Interviewer: The target is oxidized purine nucleoside triphosphate hydrolase from Candidatus Kaiserbacteria: MQVTVCFLLREEKVCLAQKRRTYGIGLWNGYGGRVKDGEFVEACAIRETHEESSVHVSPDNLVKTAVVRIYRGGEFQYELHVFLARTWEGEPQESEEMGPPRWFRFNRLGALPLLDMFSDDLVWLPRALSGEKFEADAYLSLEGDATDRVVFRKATFR

The starting nanobody, numbered sequentially, is: QVQLQESGGGLVQAGGSLRLSCAVSGSTVSDLNMDWYRQAPGKQRELVASLLSIGVTFYADSVKGRFTITRDNAKNTVYLQMNSLKPEDTAVYYCHAELSRRYSKRRDVDYWGQGTQVTVSS

Here is the predicted structure of the unmutated complex.
């Protein structure tokens, strides 16, 4: 299973919203969802961002920064494709799937709501938001509420 | 409900062109995420082109530069312009649609046309 997330960046802030549906209700995240069978990964990122926030991201402004593979209790769950965008049309709005957008500084320690995000975000998200490109394997607890470790690797994508 | 009707398939010589049409009823075409798929005999169905409701397009590498997906909102129709056709493009072509979740509360419902045959001879 492949999943996308897109983080909208403005200056030194990232746009996050609280999930209203599916896995991780109440947690802060960027905009994204499951890549449909046969769907282009970048198409999914752009489609989900629009469906969840009303924002239009052009493919030219979509920057892939990470691929994170998620394991729970040692078993593979999904592959997360992480994108950044600094240019878009429109302003983020809430939807049935994502709550009101809020802007958090990401260049200052403790400004991100990391304790109210997926536990693995604590380890890799600050590096991704700084523009570092990487691949990673994130090993979560069996319950998925804690992260045992994240193993980073050099990106193979461009 | 949403219904899709393909047309424009046929027999064409290599290097030729065809334009496929997908007439949409039951929804405004600009509210849909539209795709063209194809399936050759003995192969799995593959995504060829996508046109998102917001107007962004994507193409499979095998057709990039030769195929163009467009829509005409006034005619409520999506097109696939296929140029420089090759024998390897021979397949049944299917129009596919899904309502954008921005415009519909219906979830995980997609629509397929019945397909139109494209045959490219050497």
């Amino acid at each position: 299973m492949q999943v996308t997330v897109c983080f909208l960046l403005r200056e030194e802030k990232v746009c996050l919203a609280q999930k209203r549906r599916t896995y991780g209700i109440g947690l802060w995240n960027g905009y994204g969802g499951r890549v449909k069978d046969g769907e282009f990964v970048e198409a999914c990122a752009i489609r989900e961002t629009h469906e969840e926030s009303s924002v239009h991201v052009s493919p030219d402004n979509l920057v892939k920064t990470a691929v994170v593979r998620i394991y729970r209790g040692g078993e593979f769950q999904y592959e997360l494709h992480v994108f950044l965008a600094r240019t878009w049309e429109g302003e983020p709005q809430e939807s049935e799937e994502m709550g009101p957008p809020r802007w958090f500084r990401f260049n200052r320690l403790g400004a991100l709501p990391l304790l109210d995000m997926f536990s693995d975000d604590l380890v890799w998200l600050p590096r991704a938001l700084s523009g570092e490109k990487f691949e990673a394997d994130a090993y979560l607890s069996l319950e998925g509420d804690a992260t045992d470790r994240v193993v980073f690797r050099k990106a193979t994508f461009r | 409900q949403v219904q899709l009707q393909e047309s424009g398939g046929g027999l064409v010589q290599a290097g030729g062109s065809l334009r496929l049409s997908c007439a949409v009823s039951g929804s405004t075409v600009s509210d849909l995420n539209m795709d063209w798929y194809r399936q050759a005999p003995g192969k799995q169905r593959e995504l060829v082109a996508s046109l998102l409701s917001i107007g962004v397009t994507f193409y499979a590498d095998s057709v990039k530069g030769r195929f163009t997906i467009t829509r005409d909102n006034a005619k409520n129709t999506v097109y696939l312009q296929m140029n420089s056709l090759k024998p390897e493009d021979t397949a049944v072509y299917y129009c596919h649609a899904e309502l954008s979740r921005r415009y519909s509360k219906r979830r995980d419902v997609d629509y397929w046309g019945q397909g139109t045959q494209v045959t490219v001879s050497s």

Designer: Every structure and binding effect here is computed, and none is measured.

Interviewer: The first mutation is I54L, in CDR2, where isoleucine rests against the target's His50 and His56. Is it predicted to improve on the starting template?

Designer: No, it's a step backward. Leucine reaches both histidines, but the binder's Arg101 loses a backbone hydrogen bond to the target's Glu51. Isoleucine's branching may simply fit better.

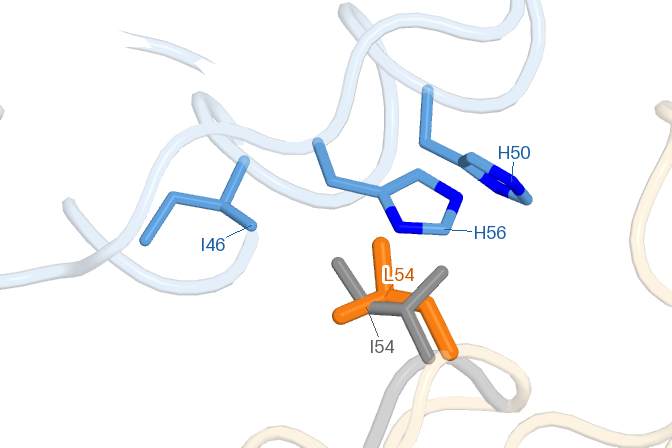
I54L beside target Ile46, His50 and His56, with the old side chain gray, the new one orange and target residues blue. These views use one predicted model apiece and draw its polar contacts as dashes; the discussion ignores those that don't recur across predictions.

Interviewer: Leu52, also in CDR2, lies against the target's helical Ile46 and Arg47. Is predicted binding impaired by L52F?

Designer: Yes, severely. No reliable pose emerges, perhaps because the ring is too bulky to sit against that helix.

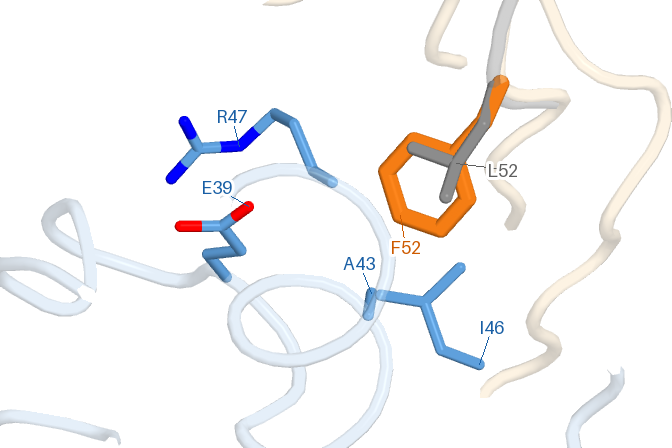
L52F overlaid on the template's pose, near target Ile46 and Arg47.

Interviewer: Asn33 in CDR1 touches the target's Arg47 and hydrogen-bonds to its Glu51. Does N33K strengthen the modelled hold?

Designer: No, it gets much weaker, and the binder's placement becomes uncertain. A long, positive side chain probably sits badly beside Arg47.

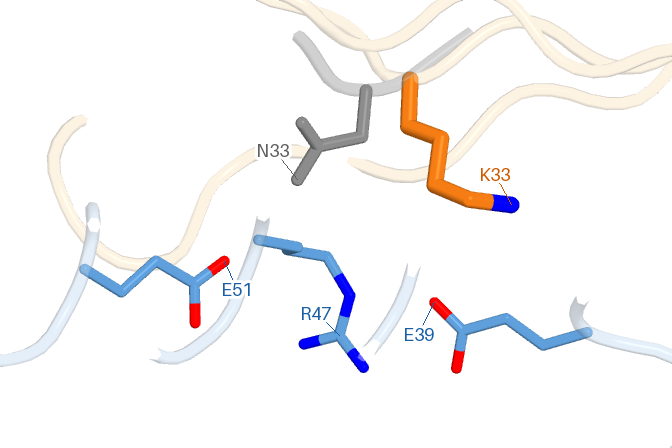
N33K with target Glu39, Arg47 and Glu51.

Interviewer: Val56 in CDR2 contacts the target's Pro59. Is V56D a predicted improvement?

Designer: Yes, and this mutant becomes the template. Aspartate keeps the proline contact, and also touches and hydrogen-bonds to the target's His56. That added polar partner likely explains the gain.

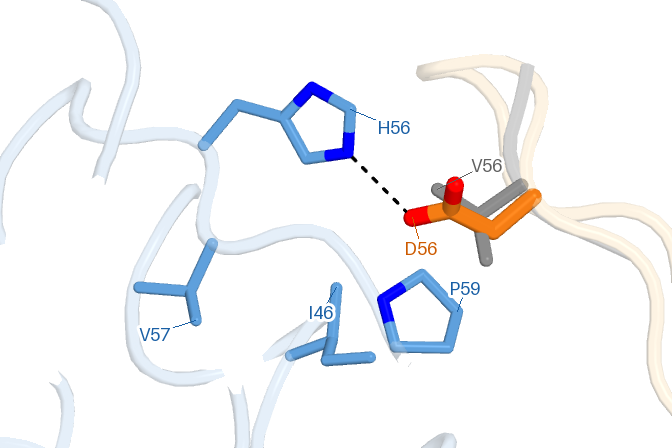
V56D with target His56 and Pro59.

Interviewer: Asp108 in CDR3 has no consistent contact with the target. Does D108L impair binding in the prediction?

Designer: Yes, greatly. Leucine makes no stable contact either, but neighboring Arg107 loses its salt bridge to the target's Glu97 and its proximity to Arg21. The aspartate may help shape CDR3.

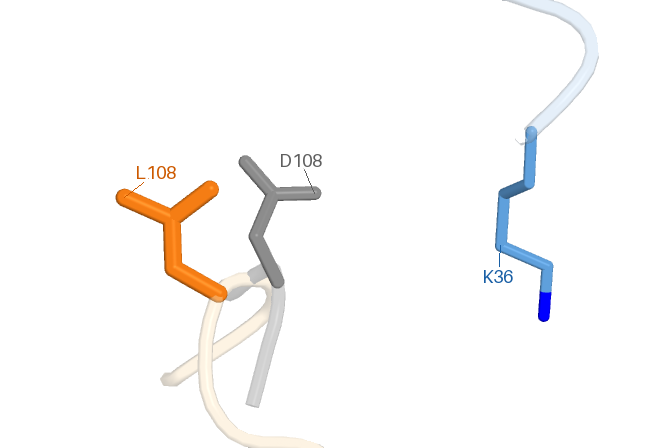
D108L with target Lys36.

Interviewer: Arg101 in CDR3 sits near the target's Arg47 and forms salt bridges with its Glu48, Glu51, Glu52 and Glu97. Is R101S expected to strengthen binding?

Designer: No, to weaken it sharply. Serine only touches and hydrogen-bonds to Glu51, and the binder's Asn33 loses its contacts too. This acidic cluster appears to need a long, positive side chain.

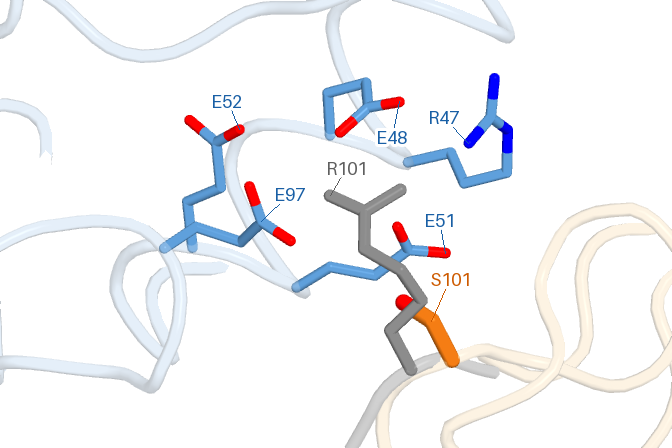
R101S with target Arg47, Glu48, Glu51, Glu52 and Glu97.

Interviewer: Phe58 in CDR2 nestles among the target's Phe40, Glu42, Ala43, Ile46 and Pro59. Would F58R be predicted to beat the template?

Designer: No, it's a large step backward, with no dependable pose. Despite Glu42, the patch is mostly nonpolar, and arginine probably cannot replace the ring's packing.

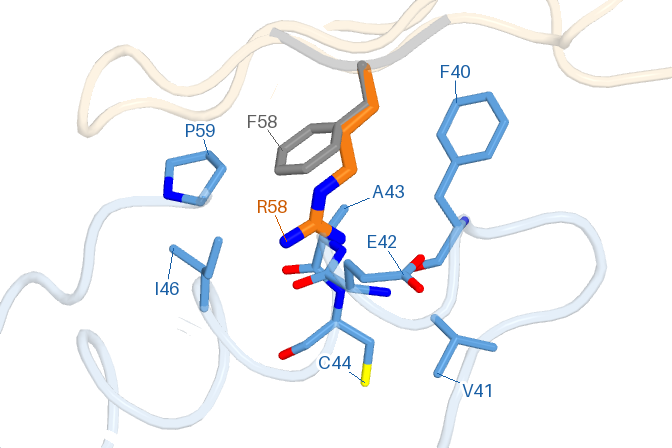
F58R overlaid on the template's pose, amid target Phe40, Glu42, Ala43, Ile46 and Pro59.

Interviewer: Lys105 in CDR3 leans on the target's Glu96, a loop residue, and forms a salt bridge with it. Is modelled binding impaired by K105R?

Designer: No, it's preserved. Arginine loses the packing but keeps the bridge, as its matching charge would suggest. The template stays.

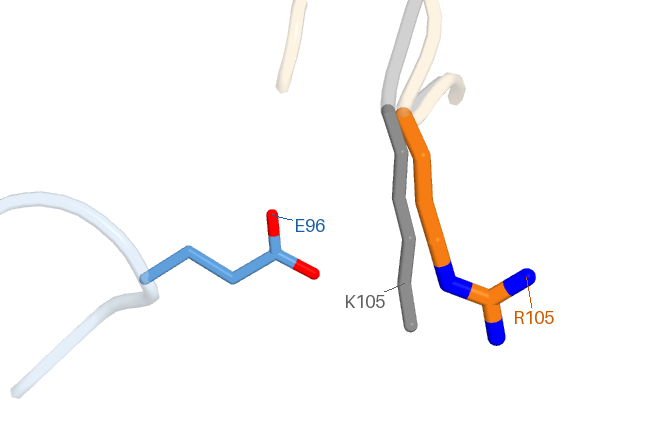
K105R with target Glu96.

Interviewer: Tyr59 in CDR2 only grazes the target's Phe40. Does Y59F tighten the predicted hold?

Designer: No, it stays roughly where it was. Phenylalanine makes the same faint contact, so the hydroxyl seems dispensable. We keep tyrosine.

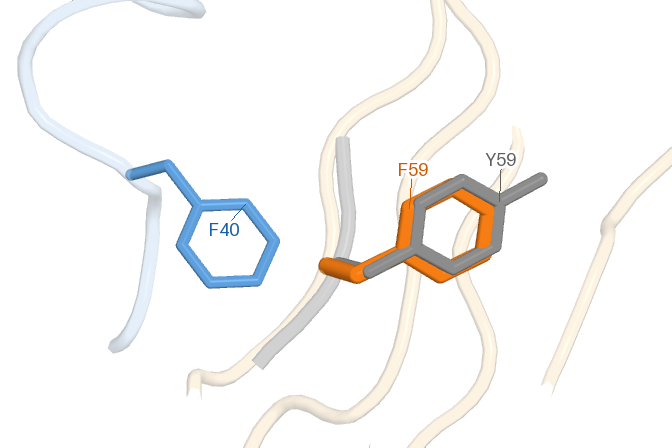
Y59F with target Phe40.

Interviewer: Ser50 in CDR2 sits against that same loop residue, Phe40. Is S50T predicted to improve on the template?

Designer: Yes, and it is carried forward. Threonine still meets Phe40, and its extra methyl may make the fit snugger. Arg101 loses its backbone hydrogen bond to the target's Glu51, so that loss alone is unlikely to explain the I54L result.

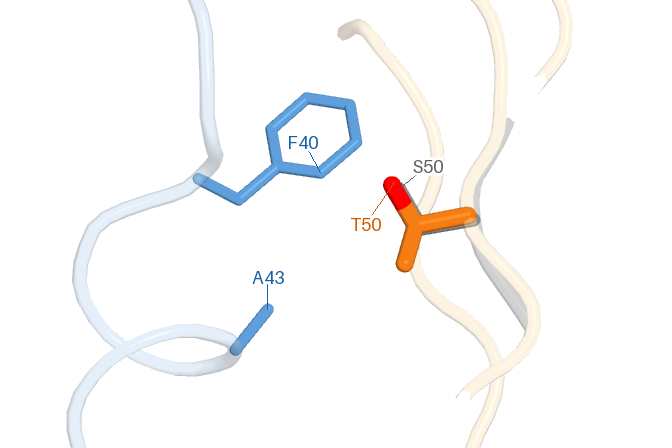
S50T with target Phe40 and Ala43.

Interviewer: Back to the binder's Phe58, in its mostly nonpolar patch. Does F58G impair computed binding?

Designer: Yes, badly, leaving no trustworthy pose. Glycine removes the side chain altogether. Together with F58R, that suggests the ring's broad hydrophobic contact anchors the binder.

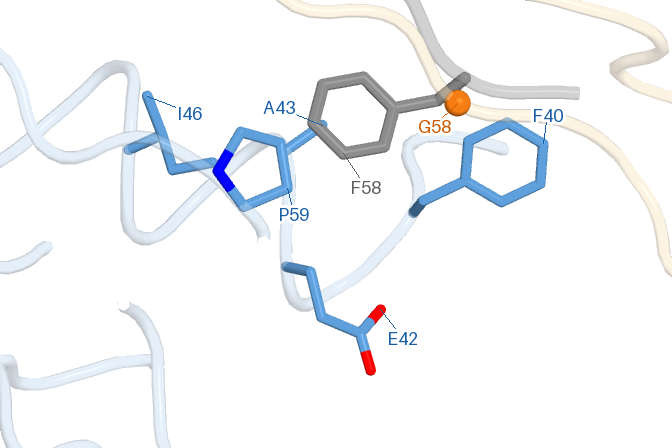
F58G with target Phe40, Glu42, Ala43, Ile46 and Pro59.

Interviewer: Tyr103 in CDR3 touches the target's His50 in the starting design, but has no consistent contact in this template. Does Y103R strengthen predicted binding?

Designer: No, it's about level, so the template stands. Arginine finds no lasting partner. The binder's Arg102 stops packing against target Ser54, and Arg107 loses its bridge to target Glu97. Losing that bridge therefore may not account for D108L by itself.

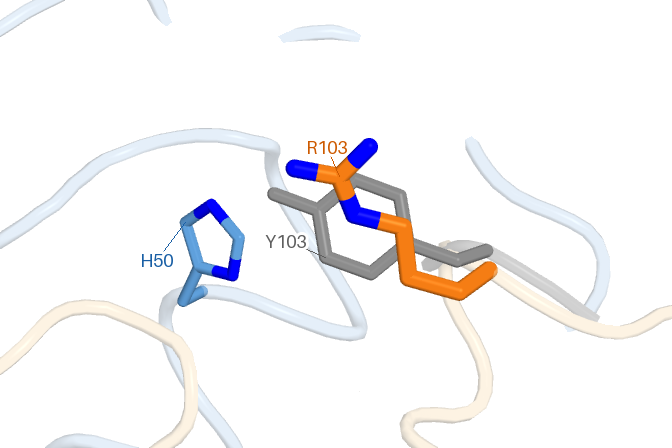
Y103R with target His50.

Interviewer: Lys105 now rests on the target's Glu96 without a salt bridge. Is K105H a predicted improvement?

Designer: No, roughly equal, and lysine stays. Histidine just brushes Glu96, while Arg101 regains its backbone bond to target Glu51. With both arginine and histidine tolerated, this contact looks peripheral.

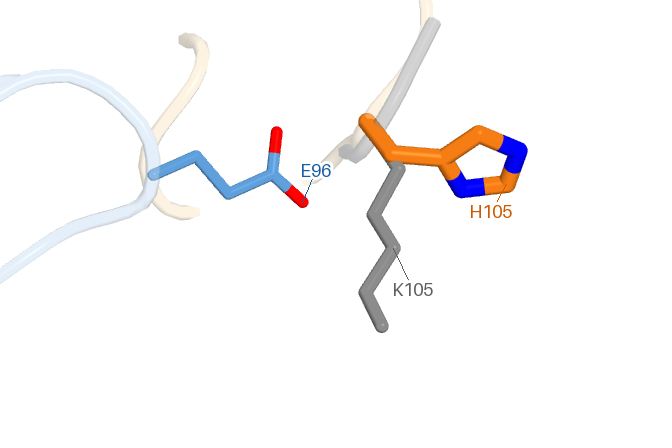
K105H with target Glu96.

Interviewer: Arg102 in CDR3 lies against the target's His50, Glu51 and Ser54, hydrogen-bonding to the serine. Is binding expected to suffer with R102Q?

Designer: No, it's preserved, though we keep arginine. Glutamine touches His50 and hydrogen-bonds to its backbone, which may compensate for the lost contacts. Positive charge seems optional here.

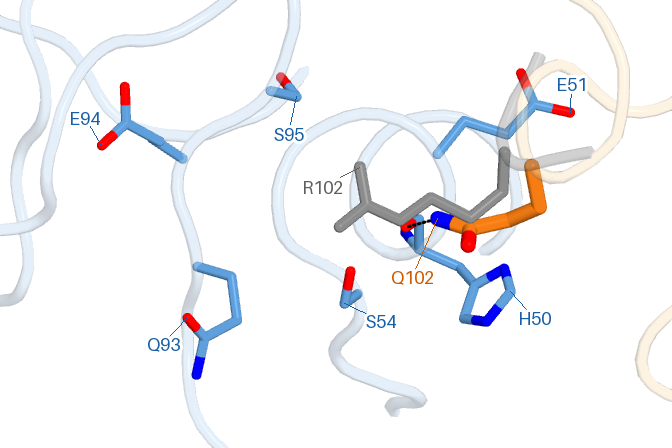
R102Q with target His50, Glu51 and Ser54.

Interviewer: In this template, Arg101 bridges to the target's Glu48, Glu51 and Glu97. Does R101S strengthen the modelled hold here?

Designer: No, it again gets far weaker. Serine hardly reaches Glu51, the binder shifts, and its Asn33 loses contact with target Arg47 and Glu51. The salt bridges probably help position the whole nanobody.

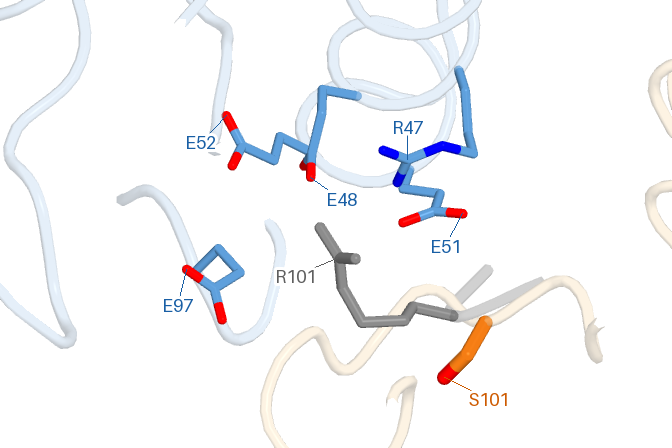
R101S with target Glu48, Glu51 and Glu97 among the residues drawn.

Interviewer: Leu99 in CDR3 makes no stable contact with the target. Is L99P predicted to do better than the template?

Designer: Yes, it's an improvement and becomes the template. Proline only skims the target's Glu51, so contacts don't explain the gain. Its ring restricts the backbone and might steady the loop carrying Arg101.

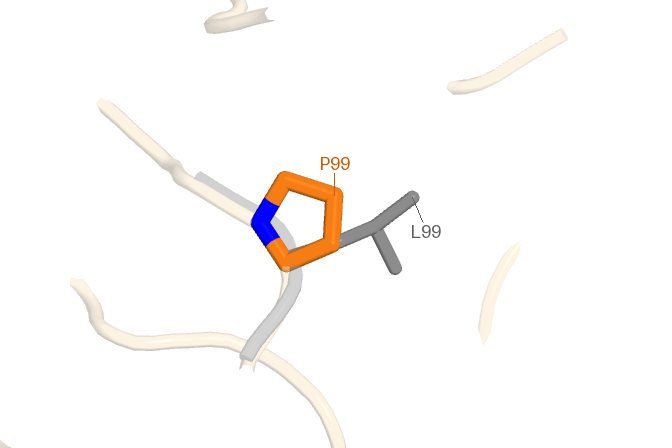
L99P, with no target residue close enough to be drawn.

Interviewer: Arg102 now touches the target's His50 and Ser54, with hydrogen bonds to Ser54 and the Glu51 backbone. Does R102H impair predicted binding?

Designer: No, it's preserved, and the template is unchanged. Histidine keeps both packing contacts without those hydrogen bonds, and Arg101 recovers its backbone bond to Glu51. As with glutamine, a polar side chain reaching His50 appears sufficient.

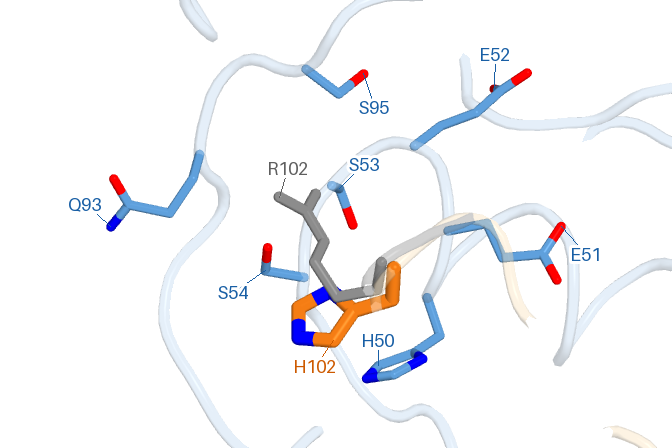
R102H with target His50, Glu51 and Ser54.

Interviewer: Which design is best overall?

Designer: The mutant carrying S50T, V56D and L99P, which has a confidently modelled interface and is predicted to bind far better than the start: QVQLQESGGGLVQAGGSLRLSCAVSGSTVSDLNMDWYRQAPGKQRELVATLLSIGDTFYADSVKGRFTITRDNAKNTVYLQMNSLKPEDTAVYYCHAEPSRRYSKRRDVDYWGQGTQVTVSS

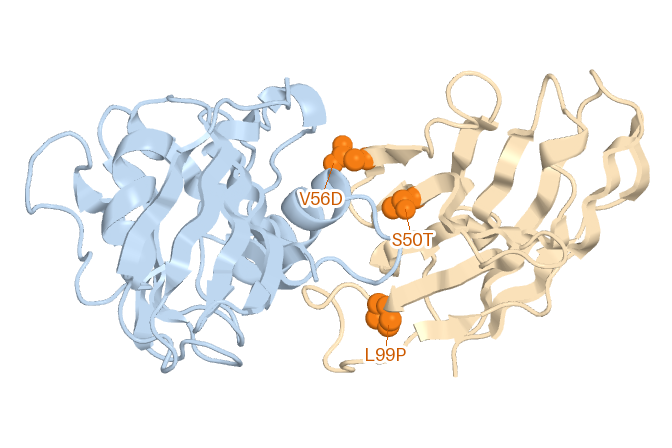
The whole final complex, with the target pale blue, the binder pale orange and side chains that differ from the start as orange spheres.

Interviewer: What does this target want from a binder?

Designer: The predictions favor two anchors: the binder's Phe58 on the nonpolar patch around target Phe40, Ala43 and Ile46, and its Arg101 in the cluster of target Glu48, Glu51, Glu52 and Glu97.

Around those, they favor closely fitted binder side chains: neutral Asn33 beside target Arg47 and Glu51, Thr50 against Phe40, Leu52 along the helix, Ile54 against the two histidines, and Asp56 hydrogen-bonding to His56. In CDR3 they favor Pro99 and Asp108, possibly for the loop's shape. Binder positions 59, 102, 103 and 105 tolerate the replacements tried, without gain.

They argue against removing either anchor, adding bulk at binder position 52, placing lysine at 33, or assuming that a residue without target contacts is free to change.